How does an antibody grip a helical surface where exposed leucines and tyrosines lie among charged and polar side chains? The nonpolar groups favor burial, while their neighbors need new partners for any water they lose. That is the problem posed by our target, a DNA binding protein.

Its sequence is: MNATEMLNHILGLDRSDEERSADYHATGDKAFASADDLIAQARELMATDPYKAEELLNLAESRVAQARNYWAR

We start from this antibody Fv: VH: QVQLVQSGAEVKKPGSSVKVSCKASGYTFTSYSISWVRQAPGQGLEWIGGIAALDDFTNYNAKFQGRVTITVDKSTTTAYMELSSLRSEDTAVYFCARGDFSGTSGGMDVWGQGTTVTVSS VL: DIQMTQSPSSLSASVGDRVTITCKASQSIGSSLAWYQQKPGKAPKFLIYAASNLASGVPDRFSGSGSGTDFTLTISSLQPEDFATYFCQQYDLAPPTFGQGTKLEIK

Predicted complex (target, then binder):
Amino acid sequence: MNATEMLNHILGLDRSDEERSADYHATGDKAFASADDLIAQARELMATDPYKAEELLNLAESRVAQARNYWAR
Amino acid sequence: QVQLVQSGAEVKKPGSSVKVSCKASGYTFTSYSISWVRQAPGQGLEWIGGIAALDDFTNYNAKFQGRVTITVDKSTTTAYMELSSLRSEDTAVYFCARGDFSGTSGGMDVWGQGTTVTVSS
Amino acid sequence: DIQMTQSPSSLSASVGDRVTITCKASQSIGSSLAWYQQKPGKAPKFLIYAASNLASGVPDRFSGSGSGTDFTLTISSLQPEDFATYFCQQYDLAPPTFGQGTKLEIK
Repeated sequence: MNATEMLNHILGLDRSDEERSADYHATGDKAFASADDLIAQARELMATDPYKAEELLNLAESRVAQARNYWAR
Repeated sequence: QVQLVQSGAEVKKPGSSVKVSCKASGYTFTSYSISWVRQAPGQGLEWIGGIAALDDFTNYNAKFQGRVTITVDKSTTTAYMELSSLRSEDTAVYFCARGDFSGTSGGMDVWGQGTTVTVSS
Repeated sequence: DIQMTQSPSSLSASVGDRVTITCKASQSIGSSLAWYQQKPGKAPKFLIYAASNLASGVPDRFSGSGSGTDFTLTISSLQPEDFATYFCQQYDLAPPTFGQGTKLEIK
């Protein structure tokens, strides 16, 4: 292990690009699953509280955008 | 009148944990996110993670994944950040900051006053 | 992660000077860039979002420009209260990352 590699390890920078990418993809999967759940909740509320349902759908849209951002890493 | 007020300074030993609070007022808490950002002495700013207050969805910087937990309490409009397994390198001022609804489309427009956390043996 | 590099790291200027600070991203971030002002012992203050839009209450002597990888913060006529450190921040790709800062000192 050279001095640069040792400094990276001490600073927590020695994770491989594949390990970093896997973490971001896992976070993307979490965000997408959250979006599915928000959509399901909105569907349940559509008839009884349409303003809340719309709020949940807007958040679900943002969560999909977050997932795409993380998956692109 | 939008305000974020943080808990007081902490002095901690290596290996312990710290939990910082951030009380929000003057706005609809569930319409925004809360991010946590730290600044080591004489250093730049580092994003730790954030939480969407509406549904508690959290995002963490991979550097802190596994030892940070960010939560909100909607009834008190308060966000929390807990950092465990503290090291001397964690000595910093910790800020909470308000972000947009998703936390992805803008900067952090309101900041707390900061909480100094000192980790020393 | 997207690296944000600011230039210069510090500069000295006189009241009334035009000051330019640059910020370079390691990859294109479109216009998803914010600028902050920080005074010693204080939290950052939000100045600019989307590269060029002034935040509420920010004096119009501040302006921002750029897109892609190269961004500029300009103070058209420096005032004594502008003595601070300035940070850029990208929010295009998580995690959001900050430049290392530019310390602006009054001569």

Numbering is sequential along each chain. Antibody residues are marked VH or VL, and the best design so far is the template. All structures here are modeled, and the effects on binding are estimates that no experiment has tested.

## Trial 1: VH 54, 55, 101 and VL 93

VH L54S/D55L/F101Y with VL L93I is predicted to diminish binding sharply. In the template, VH L54 lies against target E55 and L59, and VH D55 forms a salt bridge with target R63. Removing both the leucine and the charge may be costly, but the variant cannot be placed reliably, and no single substitution can be blamed.

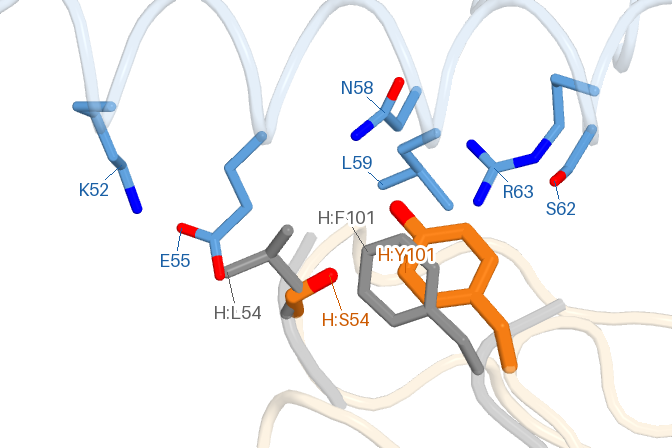
VH F101Y and L54S, overlaid on the template's pose near target E55, N58 and L59, with old side chains gray, new ones orange and target residues blue. Throughout, dashed lines are the polar contacts of just the one model drawn; the text follows the consensus of the predictions, so the two can differ.

## Trial 2: VH 52, 54, 57 and 102

VH A52D/L54H/F57Q/S102L gives a predicted loss. The template's VH F57 spans target K30, A31, S34 and R63, and glutamine may be a poor stand-in for that broad ring. With the variant's orientation uncertain, this remains an inference.

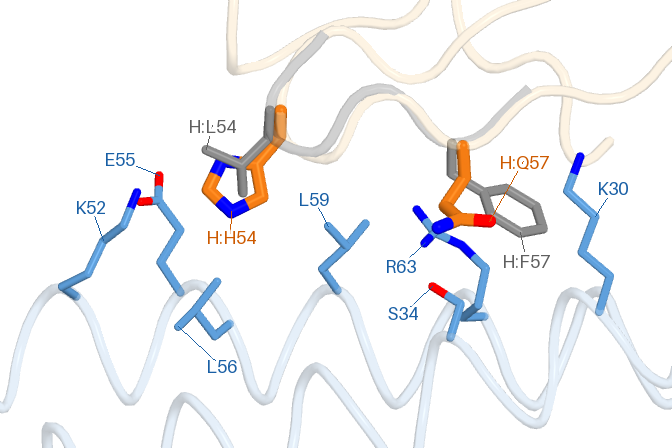
VH L54H and F57Q, overlaid on the template's pose near target K30, S34, E55 and L59.

## Trial 3: VH 52

On its own, VH A52L is computed to be unfavorable. The alanine only grazes target R63. Leucine may be too bulky here, though there is no dependable complex to confirm it.

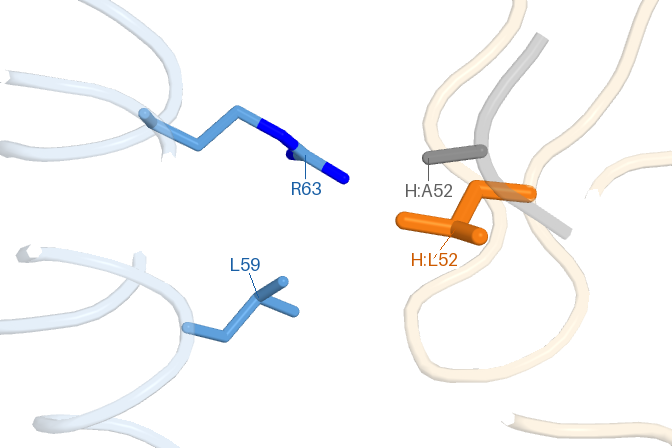
VH A52L beside target L59 and R63.

## Trial 4: VH 52, 58, 101 and VL 93

VH A52W/T58M/F101V with VL L93W is predicted to impair binding. In the template, VH F101 covers target N58 and L59, while VL L93 meets target N69 and R73. Shrinking one and enlarging the other could spoil the fit, as could bulk at VH 52, but the new geometry is unresolved. We keep the starting design.

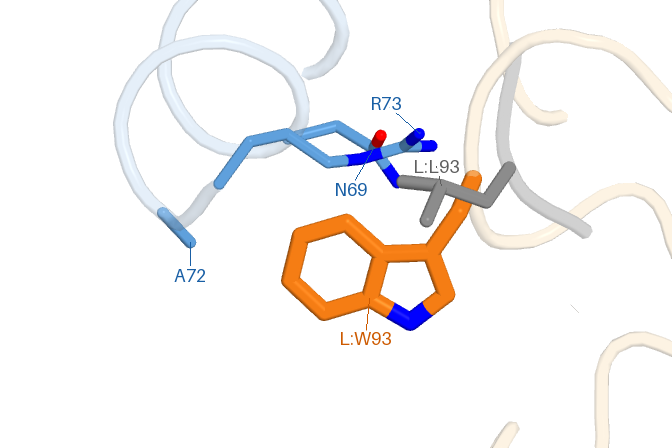
VL L93W near target N69, A72 and R73.

## Trial 5: VH 101 and VL 94

VH F101R with VL A94I brings a large predicted gain and becomes the template. The arginine keeps phenylalanine's contact with target L59 but leaves N58. The isoleucine still rests on target Y70, and its backbone hydrogen bond moves there from R73.

The whole antibody shifts: VH L54 reaches target L56, and VH N59 switches its hydrogen bond from target Y70 to K30. Better seating may explain the gain, but we cannot credit either substitution alone.

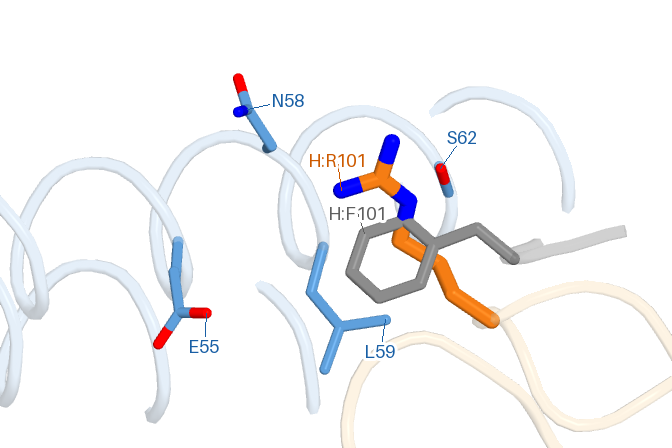
VH F101R among target E55, N58, L59 and S62.

## Trial 6: VH 59

VH N59E leaves predicted binding about the same, so the template stands. A hydrogen bond to target K30 becomes a salt bridge. The cost of stripping water from the charges perhaps cancels their attraction.

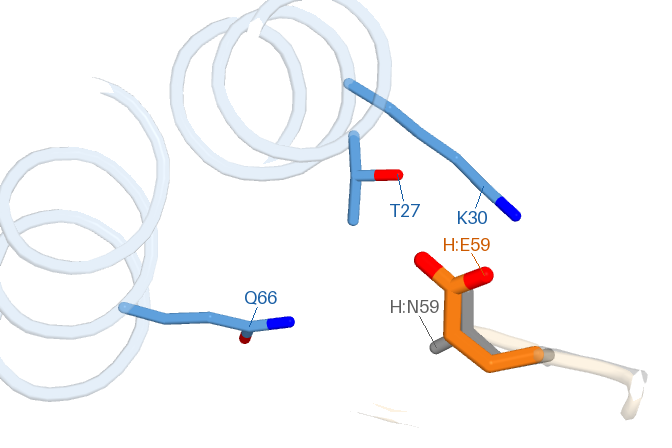
VH N59E near target T27, K30 and Q66.

## Trial 7: VH 102

VH S102L is predicted to diminish binding. Leucine leans on target S62, but the serine's backbone hydrogen bond to target R63 disappears. Elsewhere, VH F57 loses target A31, and other hydrogen bonds rearrange. The larger side chain seems to unsettle more than it adds.

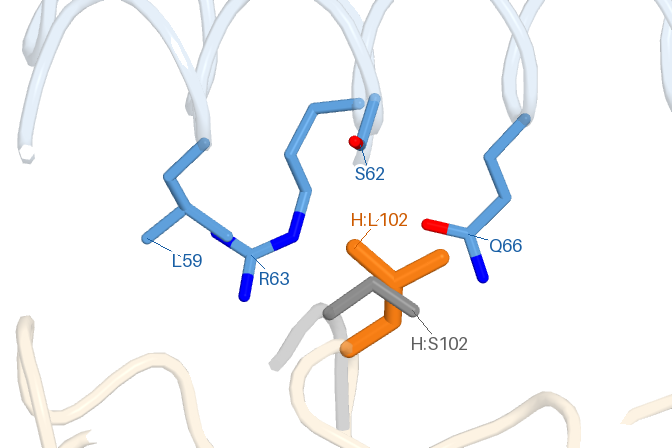
VH S102L beside target S62, R63 and Q66.

## Trial 8: VL 28

VL S28D is computed to be neutral and is not kept. Both residues hold target R73 by a backbone hydrogen bond, and the added charge forms no salt bridge, which may be why little changes.

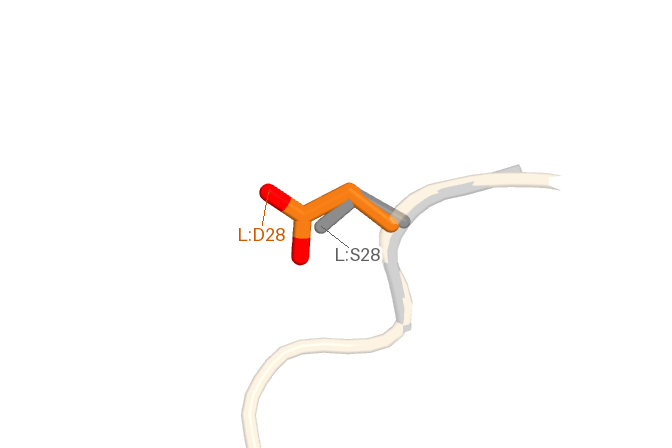
VL S28D, with no target residue close enough to draw.

## Trial 9: VL 96

VL P96F is predicted to boost binding, and we carry it forward. Neither residue makes lasting contact with the target. However, VL I94 now reaches target T27 and VH T104 meets target Q66, while VL Q27 loses a hydrogen bond to target R73. The effect is probably indirect: replacing a rigid proline may let the loops settle differently.

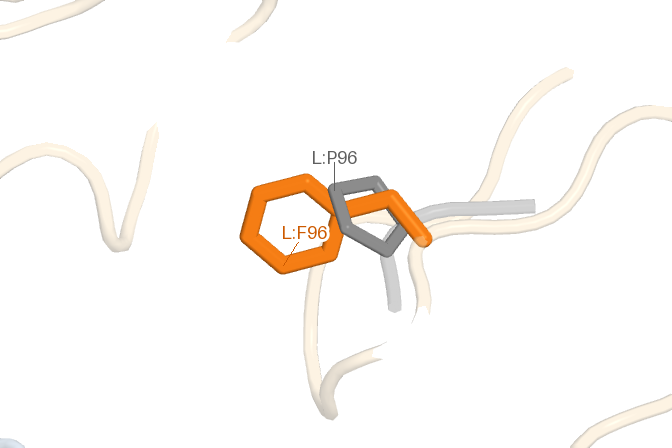
VL P96F, with no target residue within drawing range.

## Trial 10: VH 57 and VL 92

With VH F57W and VL D92I, predicted binding hardly moves, and the template stays. Tryptophan covers the same residues as phenylalanine. Isoleucine gives up a salt bridge to target R73 and a side-chain hydrogen bond to N69, but keeps the backbone bond to N69 and packs against it, possibly compensating.

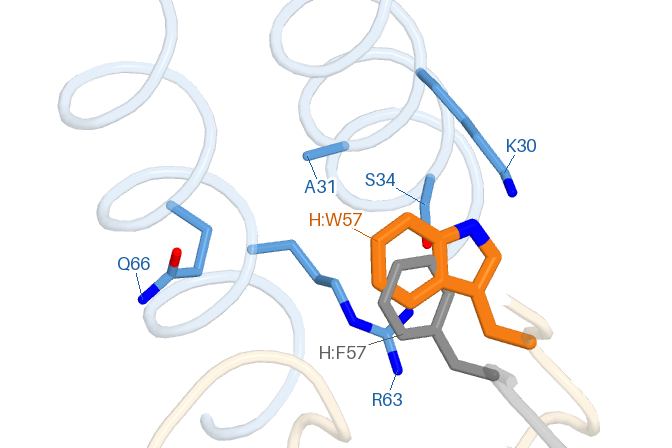
VH F57W against target K30, A31, S34 and R63.

## Trial 11: VH 54 and 58

VH L54I/T58I makes no clear computed difference and is set aside. VH I54 touches target E55 and L59 as leucine does. VH 58 bonds to target K30 through its backbone, which presumably makes its side chain less important.

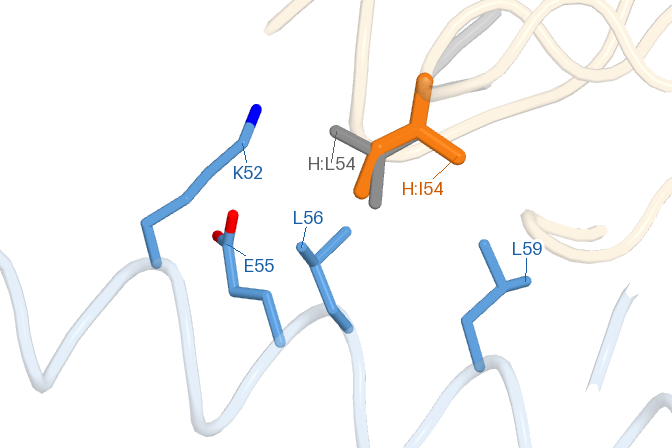
VH L54I near target E55, L56 and L59.

## Trial 12: VH 52 and VL 27, 92, 93

VH A52T with VL Q27W/D92T/L93M is computed to be favorable, giving a new template. Unlike alanine, VH T52 packs against target L59 and hydrogen bonds to R63, a natural role for a small side chain bearing both a methyl and a hydroxyl. VL W27 lies against target R73, which glutamine only brushes.

VL T92 retains just the backbone bond to target N69, and VL M93 preserves leucine's contacts with target Y24, Y70 and R73. Meanwhile, VH R101 gains a salt bridge to target E55, and VH N59 loses its bond to target K30. The credit belongs to the set.

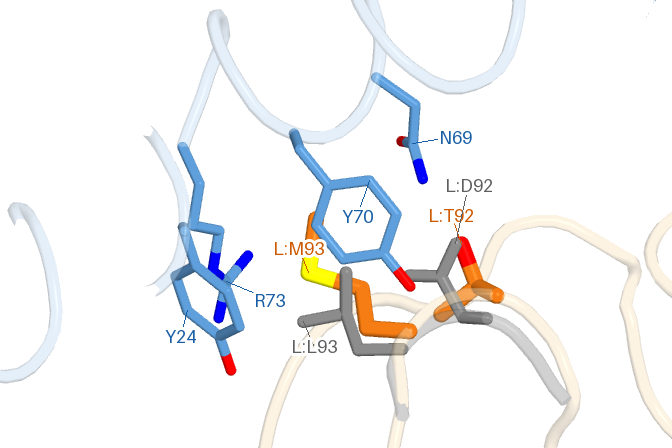
VL L93M and D92T near target Y24, N69, Y70 and R73.

## Trial 13: VH 57 and VL 94

VH F57Y with VL I94F is a predicted tie, so neither is adopted. Tyrosine hydrogen bonds to the backbone of target A31, but VL F94 loses target T27, and the bridge from VH R101 to target E55 breaks. These changes may offset one another.

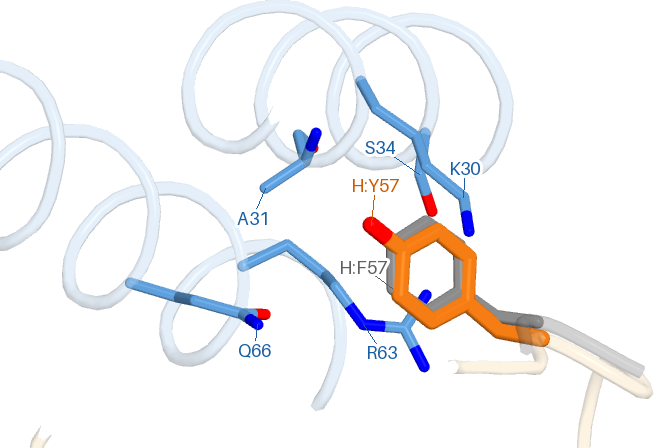
VH F57Y beside target K30, A31, S34 and R63.

## Trial 14: VL 27

For VL W27Y, predicted binding is essentially unchanged, and tryptophan stays. Either ring rests on target R73, consistent with arginine's general liking for aromatic faces.

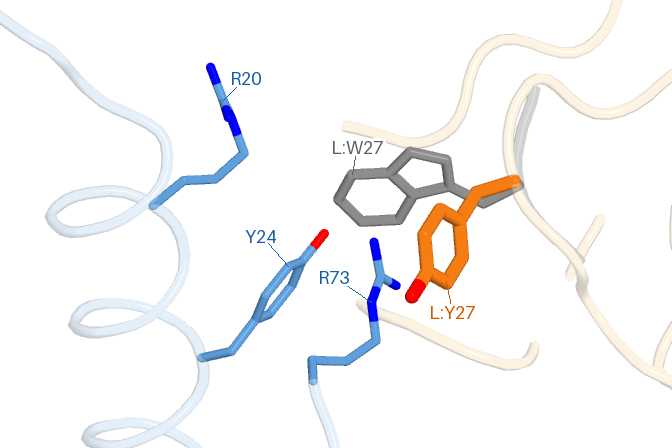
VL W27Y near target R20, Y24 and R73.

## Trial 15: VH 52 and VL 92

VH T52D with VL T92I is predicted to impair binding. Aspartate forms a salt bridge with target R63 but loses threonine's contact with L59, while isoleucine adds packing against target R73. Elsewhere, the bridge to target E55 and packing against L56 and Q66 vanish. Since VH D55 already pairs with target R63, another acid may offer too little in return.

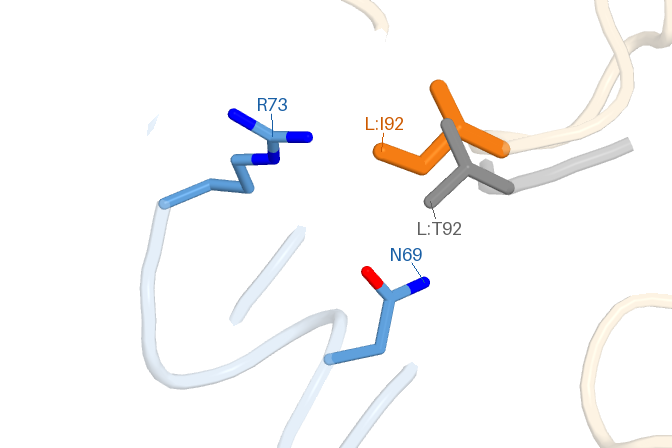
VL T92I beside target N69 and R73.

## What the predictions favor

The best design is that of trial 12, a large predicted gain over the start. It carries VH A52T/F101R and VL Q27W/D92T/L93M/A94I/P96F, and its interface is modeled with confidence.

Its sequence is: VH: QVQLVQSGAEVKKPGSSVKVSCKASGYTFTSYSISWVRQAPGQGLEWIGGITALDDFTNYNAKFQGRVTITVDKSTTTAYMELSSLRSEDTAVYFCARGDRSGTSGGMDVWGQGTTVTVSS VL: DIQMTQSPSSLSASVGDRVTITCKASWSIGSSLAWYQQKPGKAPKFLIYAASNLASGVPDRFSGSGSGTDFTLTISSLQPEDFATYFCQQYTMIPFTFGQGTKLEIK

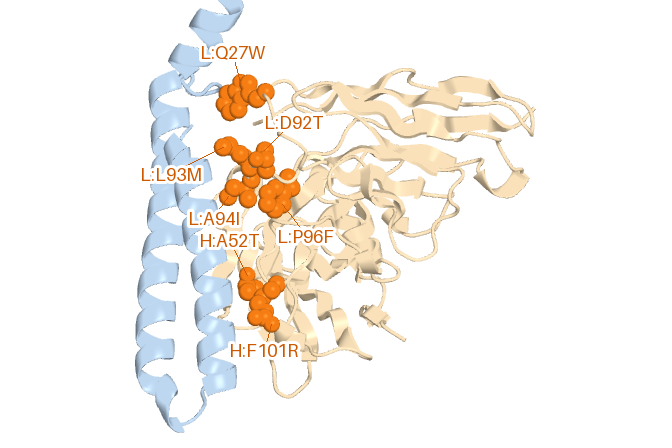
The whole final complex, with the target pale blue, the antibody pale orange and side chains that differ from the start as orange spheres.

Around target L59 and R63, the predictions favor a small, polar threonine at VH 52, an aliphatic residue at VH 54, an acid at VH 55 and an aromatic ring at VH 57. Arginine at VH 101 both covers target L59 and pairs with E55.

Around target Y70 and R73, they favor an aromatic at VL 27 and hydrophobic side chains at VL 93 and 94, apparently supported by phenylalanine at VL 96. VH 58 and VL 92 contribute backbone hydrogen bonds and seem more tolerant.

They argue against bulk at VH 52 or 102, and more tentatively against making VH 54 polar or removing the VH 55 acid or VH 57 ring. An extra salt bridge does not by itself promise a predicted gain, so weigh each new contact against those it displaces.